Client: The target is a DUF4142 domain-containing protein from a Burkholderiales bacterium, and the binder is a 69-residue minibinder. Here are the two sequences.

Target sequence: MKLKHIALVAALMSGGILTATPINAADNVDKAAMRQAGGQVAEQDKKFALEAGKIGMAEVAAGKQAAEKGTAPVKEFGQHMVQDHGMANKKLMQIAEDKGIQLPQQVDKKHQKIMDKMADMSGANFDKEYLDAQVKDHKKAIKVFEKQAEDGKDPALKQFAAETLPTLQEHLKMAQDLRKKMAKA

Starting binder sequence: MKTPEELYAELLRALGDPRPENLSRAVRLLRLYLEAAEATGADPSDVDEARREYRRGMERFRRAWEAAQ

Predicted structure:
Amino acid sequence: MKLKHIALVAALMSGGILTATPINAADNVDKAAMRQAGGQVAEQDKKFALEAGKIGMAEVAAGKQAAEKGTAPVKEFGQHMVQDHGMANKKLMQIAEDKGIQLPQQVDKKHQKIMDKMADMSGANFDKEYLDAQVKDHKKAIKVFEKQAEDGKDPALKQFAAETLPTLQEHLKMAQDLRKKMAKA
Amino acid sequence: MKTPEELYAELLRALGDPRPENLSRAVRLLRLYLEAAEATGADPSDVDEARREYRRGMERFRRAWEAAQ
């Protein structure tokens, strides 16, 4: 069965989160009042944004480490993680800024400990630890994003979660396949 | 239990009608489709098509939400 990819590919490439340009300075006062009065997000939406921010930072950091320390196929996978999660992180940052949510600025302690443990690893030893973590972390991330897409209250964060899910699912499949291939080698 | 083909047809219907309630439905249908496709050994090219159609549908939901603002 053939798949057609036509001019809509360009629309899909531009189908990311639109960057909203702030209105002029006079409107900034009104925008701040509007955010305080009507822009409040539900606690569950804020919790998702914070958790997604932690996940995205950890995945970029771990992917950079993989791009340096893994075997060739894991270096390539790590570069792919940096690219995809970097894009998702930019979209989330814009949404969080628009909603007055402060995202984490540092990799959390849990993920930092994992990266520190792996700092002296390379090659096949690095690959095993990285791919095991990737499978576990993406399974968890998929559940977090599914819950937000289905049960969240904020339209922008629901849309972000729903848009990101196929990327997370593809990443999980890639990590599982790489782990299986390397276990047989 | 629905087949990958039945789930995909339902997914396309949800994606074709970008009302807010269909966003949640499309998310659930993609999950169920992917589970059924794995269980039945579906052709990888069909799974890739389903993901691409889902992404196109998400663009439709985003545009509909933006137009309603």

Client: How does the starting design sit?

Consultant: Binder helices 2 and 3 lie against the target's helices. On helix 2, L23 rests on the target's K158 and A162, S24 hydrogen-bonds to K158 and to the backbone of E150, and V27 nestles among A149, E150, A162 and L165. R31 forms salt bridges with the target's E146 and E150, and L34 meets Q169. On helix 3, R51 lies along the target's E170, Y54 covers A162 and P166, and M58 sits on A162 and E163. R55 pairs with the target's E170 and R62 with its E163, while W65 covers P155 and A156. So greasy contacts run down the middle, with binder arginines facing target glutamates. Nobody has measured binding here: the structures and the effects we discuss all come out of a structure prediction model.

Client: The first step pairs S24->F with E49->F, both on the starting design. S24 hydrogen-bonds to the target's K158 and to the backbone of E150; E49, on helix 3, has no steady target contact. Does this pair leave predicted binding unchanged?

Consultant: No, predicted binding goes down, and by a lot. The model finds no reliable placement for the variant, so there are no new contacts to read. One likely factor is that phenylalanine's side chain cannot hydrogen-bond as serine's does, though E49->F changes at the same time. The starting design remains the template.

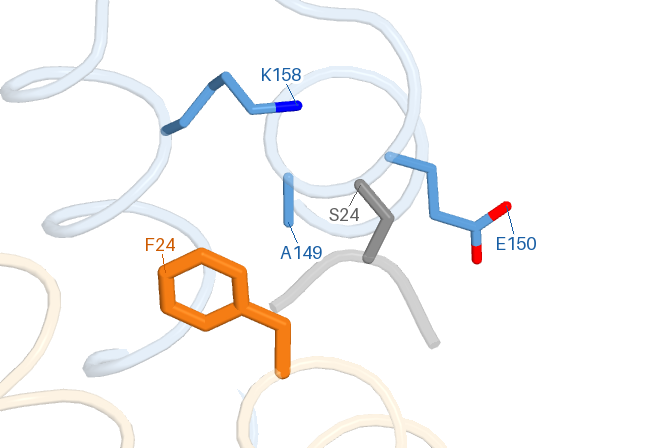
Close-up of S24->F, the variant laid onto the earlier design's pose, with the old side chain in gray, the new one in orange and the target's A149, E150 and K158 in blue. These views use one predicted model apiece and draw its polar contacts as dashes; only those that persist from model to model count as bonds in the text.

Client: Next is L23->F alone. L23 sits on the target's K158 and A162. Would you keep the variant or drop it?

Consultant: Keep it; predicted binding improves. F23 still covers the target's K158 and A162 and now reaches Q159 as well, perhaps because the ring is larger. Elsewhere, V27 gives up A162 and L165, and R31 keeps only its salt bridge with the target's E146. F23 joins the template.

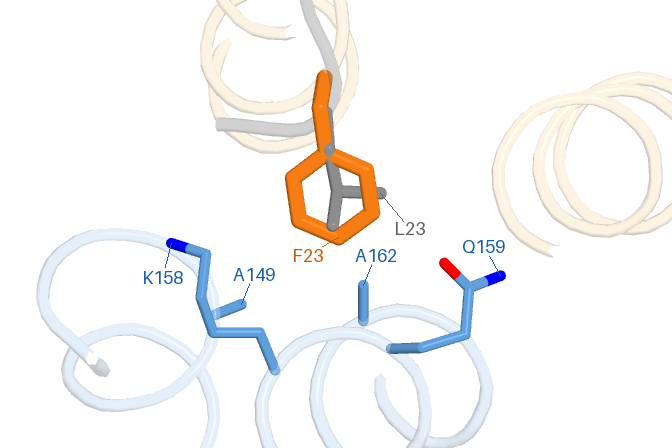
Close-up of L23->F with the target's A149, K158, Q159 and A162.

Client: Now R31->A with F61->W. R31 holds its salt bridge with the target's E146, and F61, on helix 3, only grazes Q159. Which direction does predicted binding move?

Consultant: Downward, and far. The variant has no dependable modelled pose. Alanine carries no charge to answer the target's E146, which may be part of the problem, but the step cannot separate that from the bulkier W61. The template stays as it was.

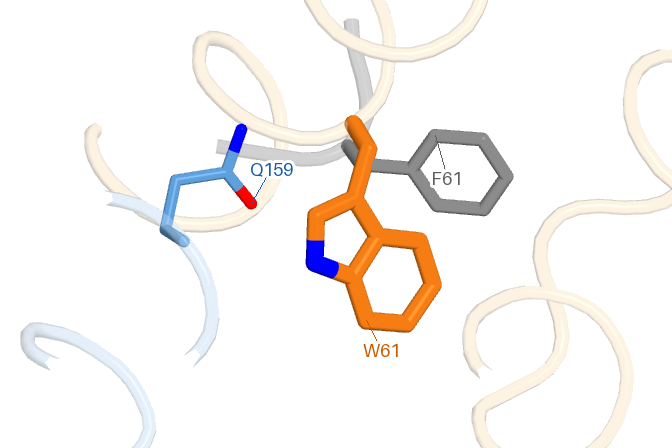
Close-up of F61->W with the target's Q159.

Client: The next step joins R28->K and R51->M. R28 lies against the target's E150, and R51 against P166 and E170. Does predicted binding stay unchanged?

Consultant: No, it goes up. K28 now only skims the target's E150, while M51 rests on P166 and Q169. S24 regains its hydrogen bond to the backbone of E150, but binder E38 loses a salt bridge with the target's K173. These mixed changes don't clearly explain the gain, and neither edit can claim it alone. Both enter the template.

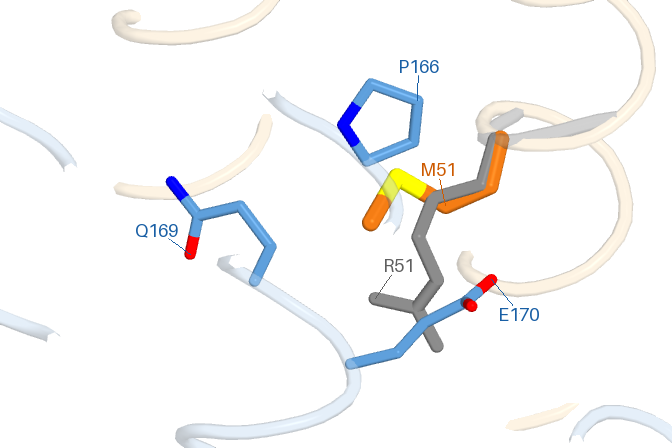
Close-up of R51->M, the old binder laid onto the new pose, with the target's P166, Q169 and E170.

Client: Y54->W comes with R62->E. Y54 covers the target's A162 and P166 and hydrogen-bonds to the backbone of A162. R62 lies on Q159 and forms a salt bridge with E163. Keep the pair or drop it?

Consultant: Drop it; predicted binding suffers badly, and the model cannot place the variant with any assurance. E62 would set a negative charge where R62 had met the target's negative E163, so repulsion is a plausible cause. What W54 contributes is unknown. The template is unchanged.

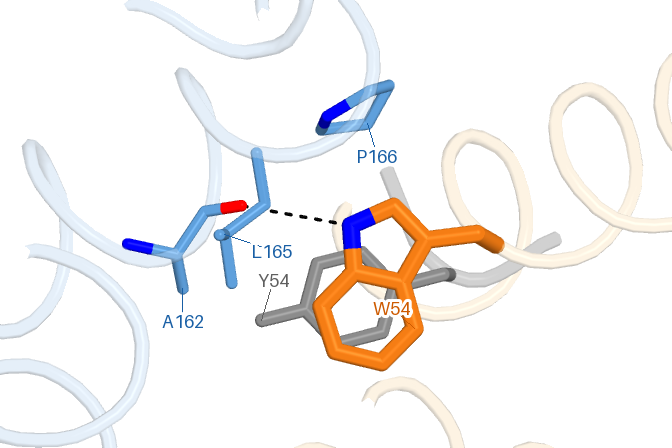
Close-up of Y54->W with the target's A162, L165 and P166.

Client: Three edits now: L30->W, S45->A and M58->I. In the template, L30 and S45 have no steady target contact, while M58's backbone hydrogen-bonds to the target's Q159. Which way does predicted binding move?

Consultant: Upward. W30 gains a hydrogen bond to the target's Q169. I58 keeps the backbone bond to Q159 and settles on A162 and E163, whereas A45 still touches nothing steadily. The new contacts at 30 and 58 may both help, but the step doesn't divide the credit. All three edits go into the template.

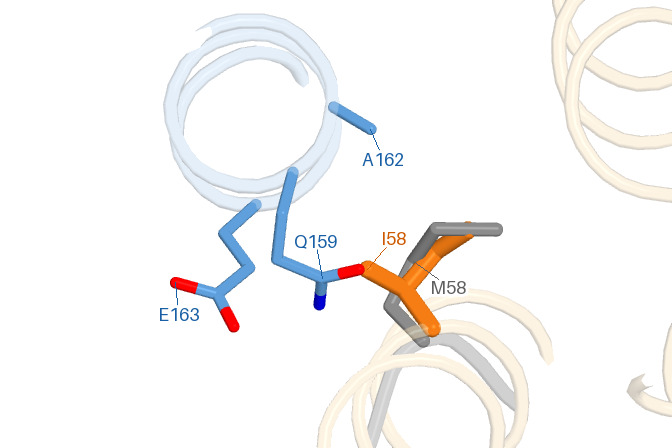
Close-up of M58->I with the target's Q159, A162 and E163.

Client: On that template, V27->K, K28->H and I58->V go in together. V27 rests on the target's A149 and E150, K28 on E150, and I58 on A162 and E163. Does this leave predicted binding unchanged?

Consultant: No, it goes down sharply, with no trustworthy pose for the variant. I58->V is a small change between greasy residues. V27->K is more drastic, putting a charge where a compact greasy side chain sat, and may weigh more, though that is only an inference. The template holds.

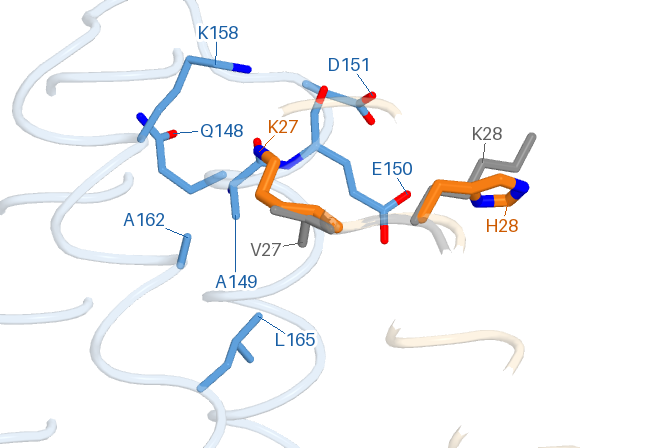
Close-up of V27->K and K28->H, the variant laid onto the earlier design's pose, with target residues including A149, E150, K158 and A162.

Client: S24->H and K28->M next. S24 touches the target's E150, hydrogen-bonds to its backbone and also bonds to K158. K28 lies on E150. Would you keep this variant?

Consultant: Drop it; predicted binding falls a long way. H24 keeps both contacts with the target's E150 but loses the hydrogen bond to K158, and M28 barely meets E150. The lost bond and the lost positive charge near a glutamate could each contribute. The template is still the one with S24 and K28.

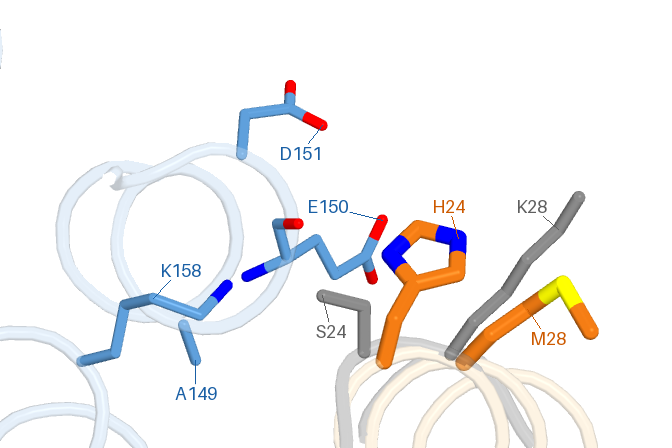
Close-up of S24->H and K28->M with the target's A149, E150, D151 and K158.

Client: Then L34->N, M51->R and W65->A. L34 sits on the target's Q169, M51 on P166 and E170, and W65 on P155. Which direction does predicted binding take?

Consultant: Nowhere; it stays about flat. N34 hardly touches the target's Q169, and A65 loses P155. R51 keeps P166 and E170 and adds a salt bridge with E170, which may offset the losses. The template is not replaced.

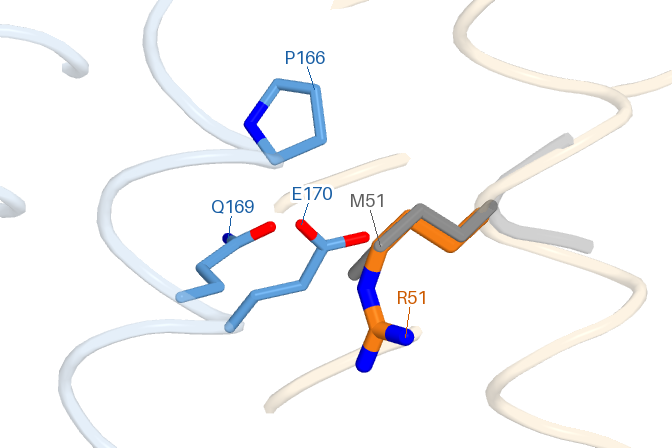
Close-up of M51->R with the target's P166, Q169 and E170.

Client: F23->I goes in alone. F23 covers the target's K158, Q159 and A162. Does predicted binding stay unchanged?

Consultant: Yes, roughly unchanged. I23 holds on to the target's Q159 and A162 but leaves K158, while V27 picks up A162. Another greasy side chain seems able to do much the same job. F23 stays in the template.

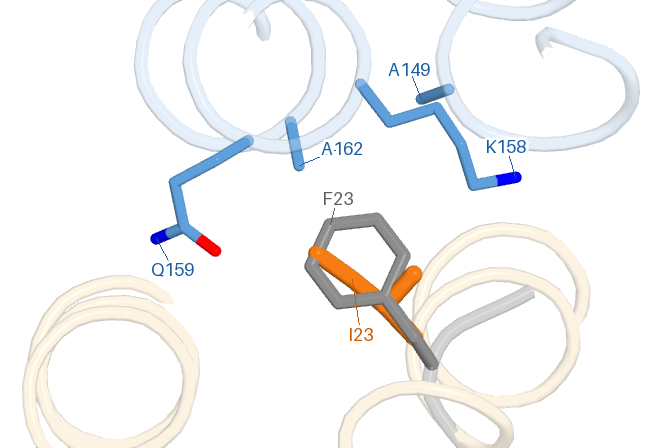
Close-up of F23->I with the target's A149, K158, Q159 and A162.

Client: What about F23->Y with R55->E? F23 has the contacts you just described; R55 rests on the target's P166 and pairs with E170. Keep or drop?

Consultant: Drop it; predicted binding is much worse, and the variant gets no firm pose. E55 would bring a negative charge toward the target's E170, so repulsion is the likelier culprit, but F23->Y isn't tested separately. The template carries on.

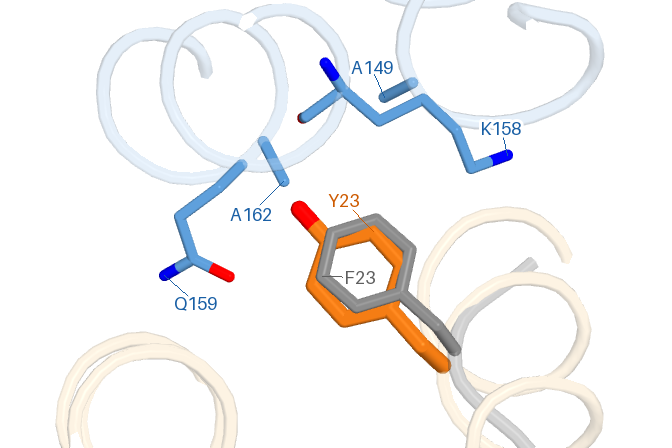
Close-up of F23->Y, the variant laid onto the earlier design's pose, with the target's A149, K158, Q159 and A162.

Client: Now Y54->F with W65->A. Y54 covers the target's A162 and P166 and bonds to the backbone of A162; W65 covers P155. Which way does predicted binding go?

Consultant: Neither way; it is about level. F54 keeps the target's P166 but loses A162 and the hydrogen bond, and A65 has no steady contact. Neither loss seems costly here, perhaps because F54 is still a large aromatic. The template remains.

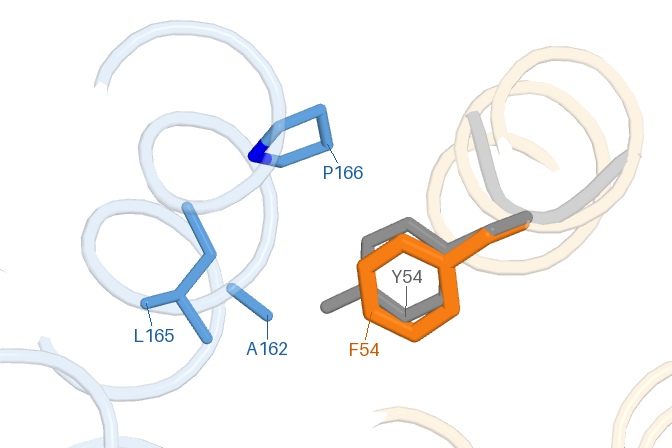
Close-up of Y54->F, from the step that also carries W65->A, with the target's A162, L165 and P166.

Client: And Y54->F by itself, giving up the same tyrosine contacts? Does that leave predicted binding unchanged?

Consultant: Yes, about unchanged. F54 again rests on the target's P166 without the bond to A162. With no other edit involved, tyrosine's hydroxyl appears to add little. Y54 stays in the template.

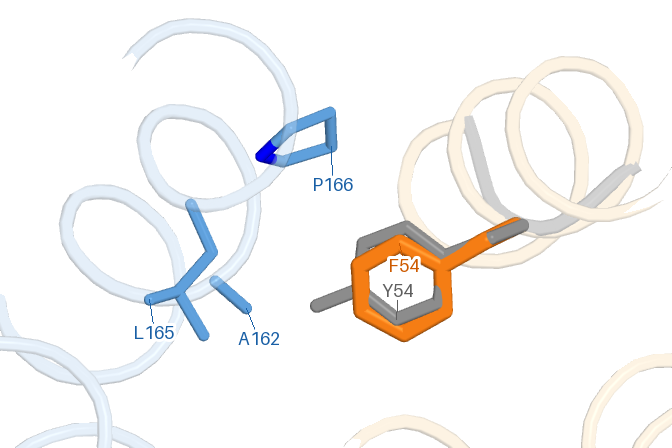
Close-up of Y54->F as a single edit, with the target's A162, L165 and P166.

Client: R62->L is also a single edit. R62 lies on the target's Q159 and forms a salt bridge with E163. Would you keep it?

Consultant: Drop it; predicted binding drops heavily. L62 still covers the target's Q159, but an uncharged side chain cannot pair with E163. The lost charge is the likely reason, and R62 stays in the template.

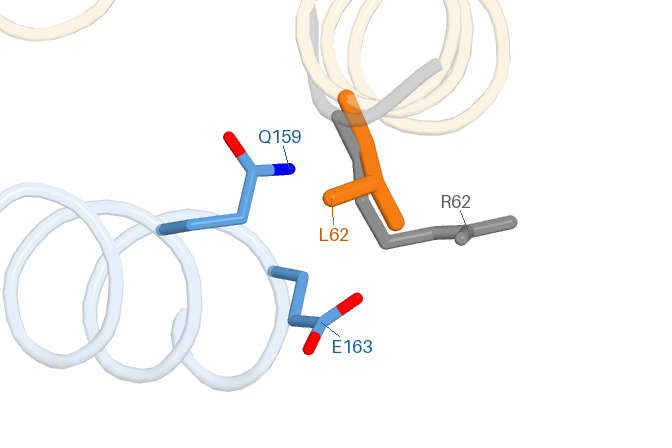
Close-up of R62->L with the target's Q159 and E163.

Client: Next, Y54->F, R63->E and W65->A. Y54 and W65 have their usual contacts, with the target's A162 and P166 and with P155; R63 touches nothing steadily. Where does predicted binding move?

Consultant: It holds about flat. F54 keeps the target's P166, A65 loses P155, and E63 is as free of steady contacts as R63 was. That may be why the charge swap at 63 passes without visible effect. The template is the same.

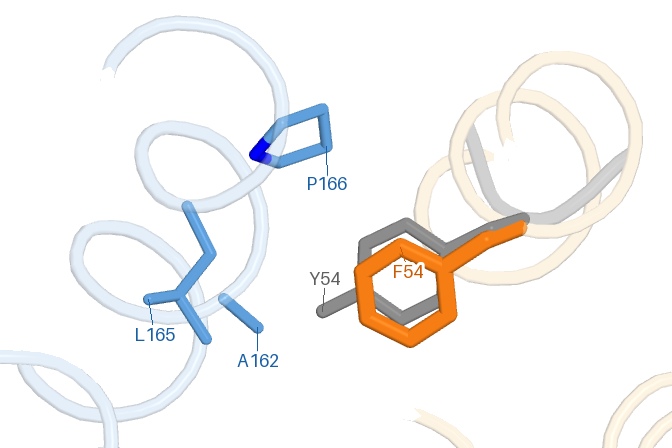
Close-up of Y54->F, from the step that also carries R63->E and W65->A, with the target's A162, L165 and P166.

Client: F23->L and K28->R return two positions to their starting residues. F23 covers the target's K158, Q159 and A162; K28 lies on E150. Is predicted binding unchanged?

Consultant: Yes, about the same. L23 keeps only the target's K158, R28 stays on E150, and V27 gains A162. Both residues keep their character, greasy at 23 and positive at 28, which may be what counts. The advantage F23 showed earlier isn't evident here, but the template keeps F23 and K28.

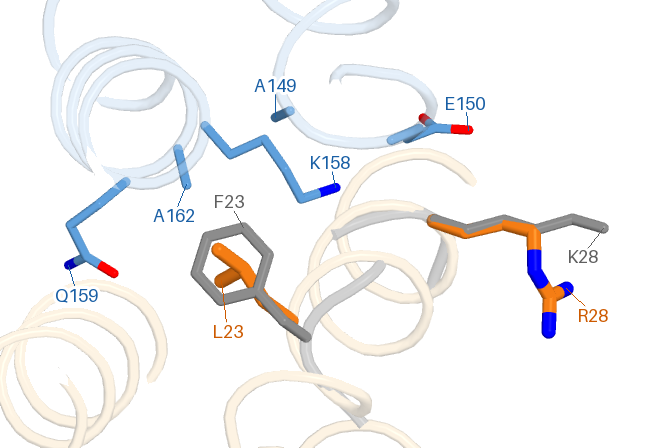
Close-up of F23->L and K28->R with the target's A149, E150, K158, Q159 and A162.

Client: W30->L, alone, removes the tryptophan that hydrogen-bonds to the target's Q169. Keep or drop?

Consultant: Drop it; predicted binding is worse, though not drastically. L30 has no steady target contact, and its side chain cannot hydrogen-bond. R31 regains a salt bridge with the target's E146, which evidently doesn't make up the difference. W30 therefore earns its place in the template.

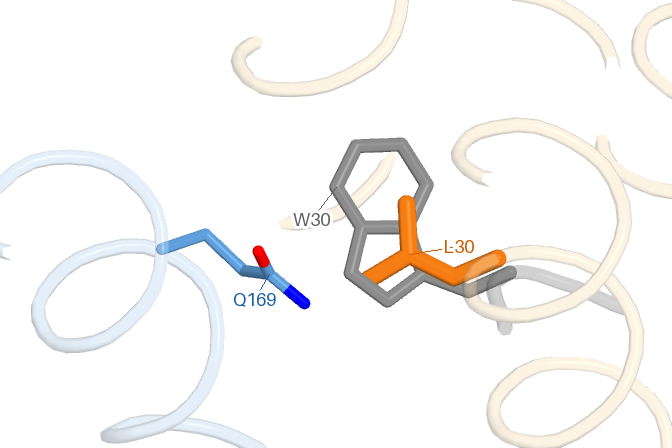
Close-up of W30->L with the target's Q169.

Client: Y54->H, I58->Q and E59->K come together. Y54 has its contacts with the target's A162 and P166, I58 sits on A162 and E163, and E59 lies near E163 with the same charge. Which direction for predicted binding?

Consultant: Downward, by a wide margin, with no settled pose. Q58 puts a polar side chain where a greasy one met the target's A162, a possible cause, but three edits at once leave the blame open. The template survives.

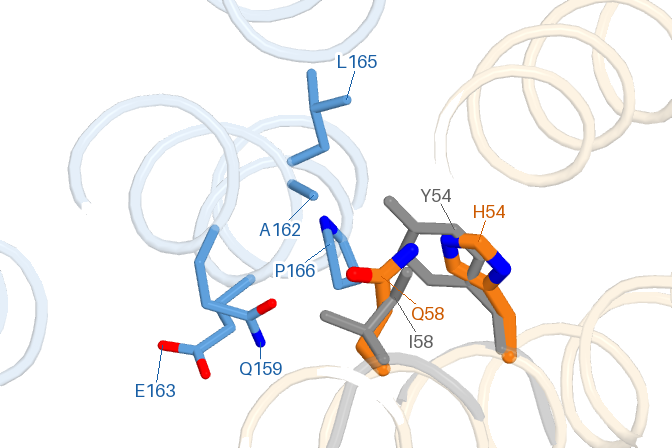
Close-up of Y54->H and I58->Q, the variant laid onto the earlier design's pose, with the target's Q159, A162, E163, L165 and P166.

Client: Which design finishes as the overall best?

Consultant: The template set by the step with L30->W, S45->A and M58->I. It also carries L23->F, R28->K and R51->M, and it is predicted to bind far better than the starting design.

Final binder sequence: MKTPEELYAELLRALGDPRPENFSRAVKLWRLYLEAAEATGADPADVDEAMREYRRGIERFRRAWEAAQ

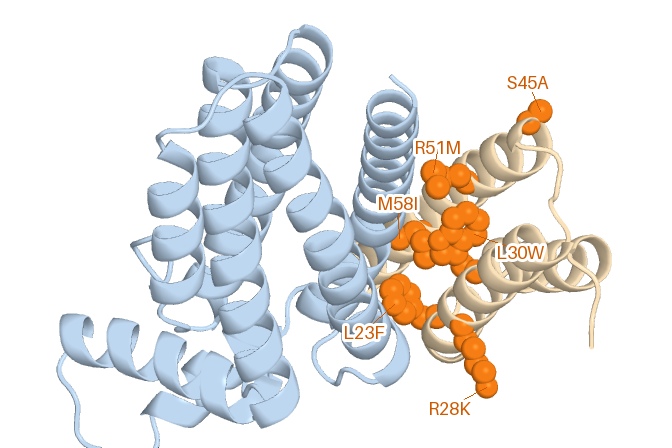
The whole final complex, with the target in pale blue, the binder in pale orange and the side chains that differ from the start as orange spheres.

Client: So what does this target want from a binder?

Consultant: The predictions favor positive side chains facing the target's glutamates. R62 opposite E163 is the clearest case, since leucine alone there is very costly. R55 opposite E170 and R31 near E146 and E150 fit the same pattern, though their replacements were tested only alongside other edits. At 28, lysine and arginine both serve beside E150.

Between those charges, the predictions favor greasy side chains. Position 23 accepts phenylalanine, isoleucine or leucine against the stretch from K158 to A162. Position 54 works as tyrosine or phenylalanine against P166. V27 and I58 are best left greasy, with less certainty because their changes came in groups. S24 is worth keeping small and able to hydrogen-bond to K158 and the backbone of E150, again with that caution. W30, tested alone, is favored for its bond to Q169.

Other places look more forgiving: 51 can be methionine or arginine, and W65 can apparently shrink to alanine, at least in the combinations tried. Above all, avoid pointing negative charge at E163 or E170, or stripping away the arginines that answer them.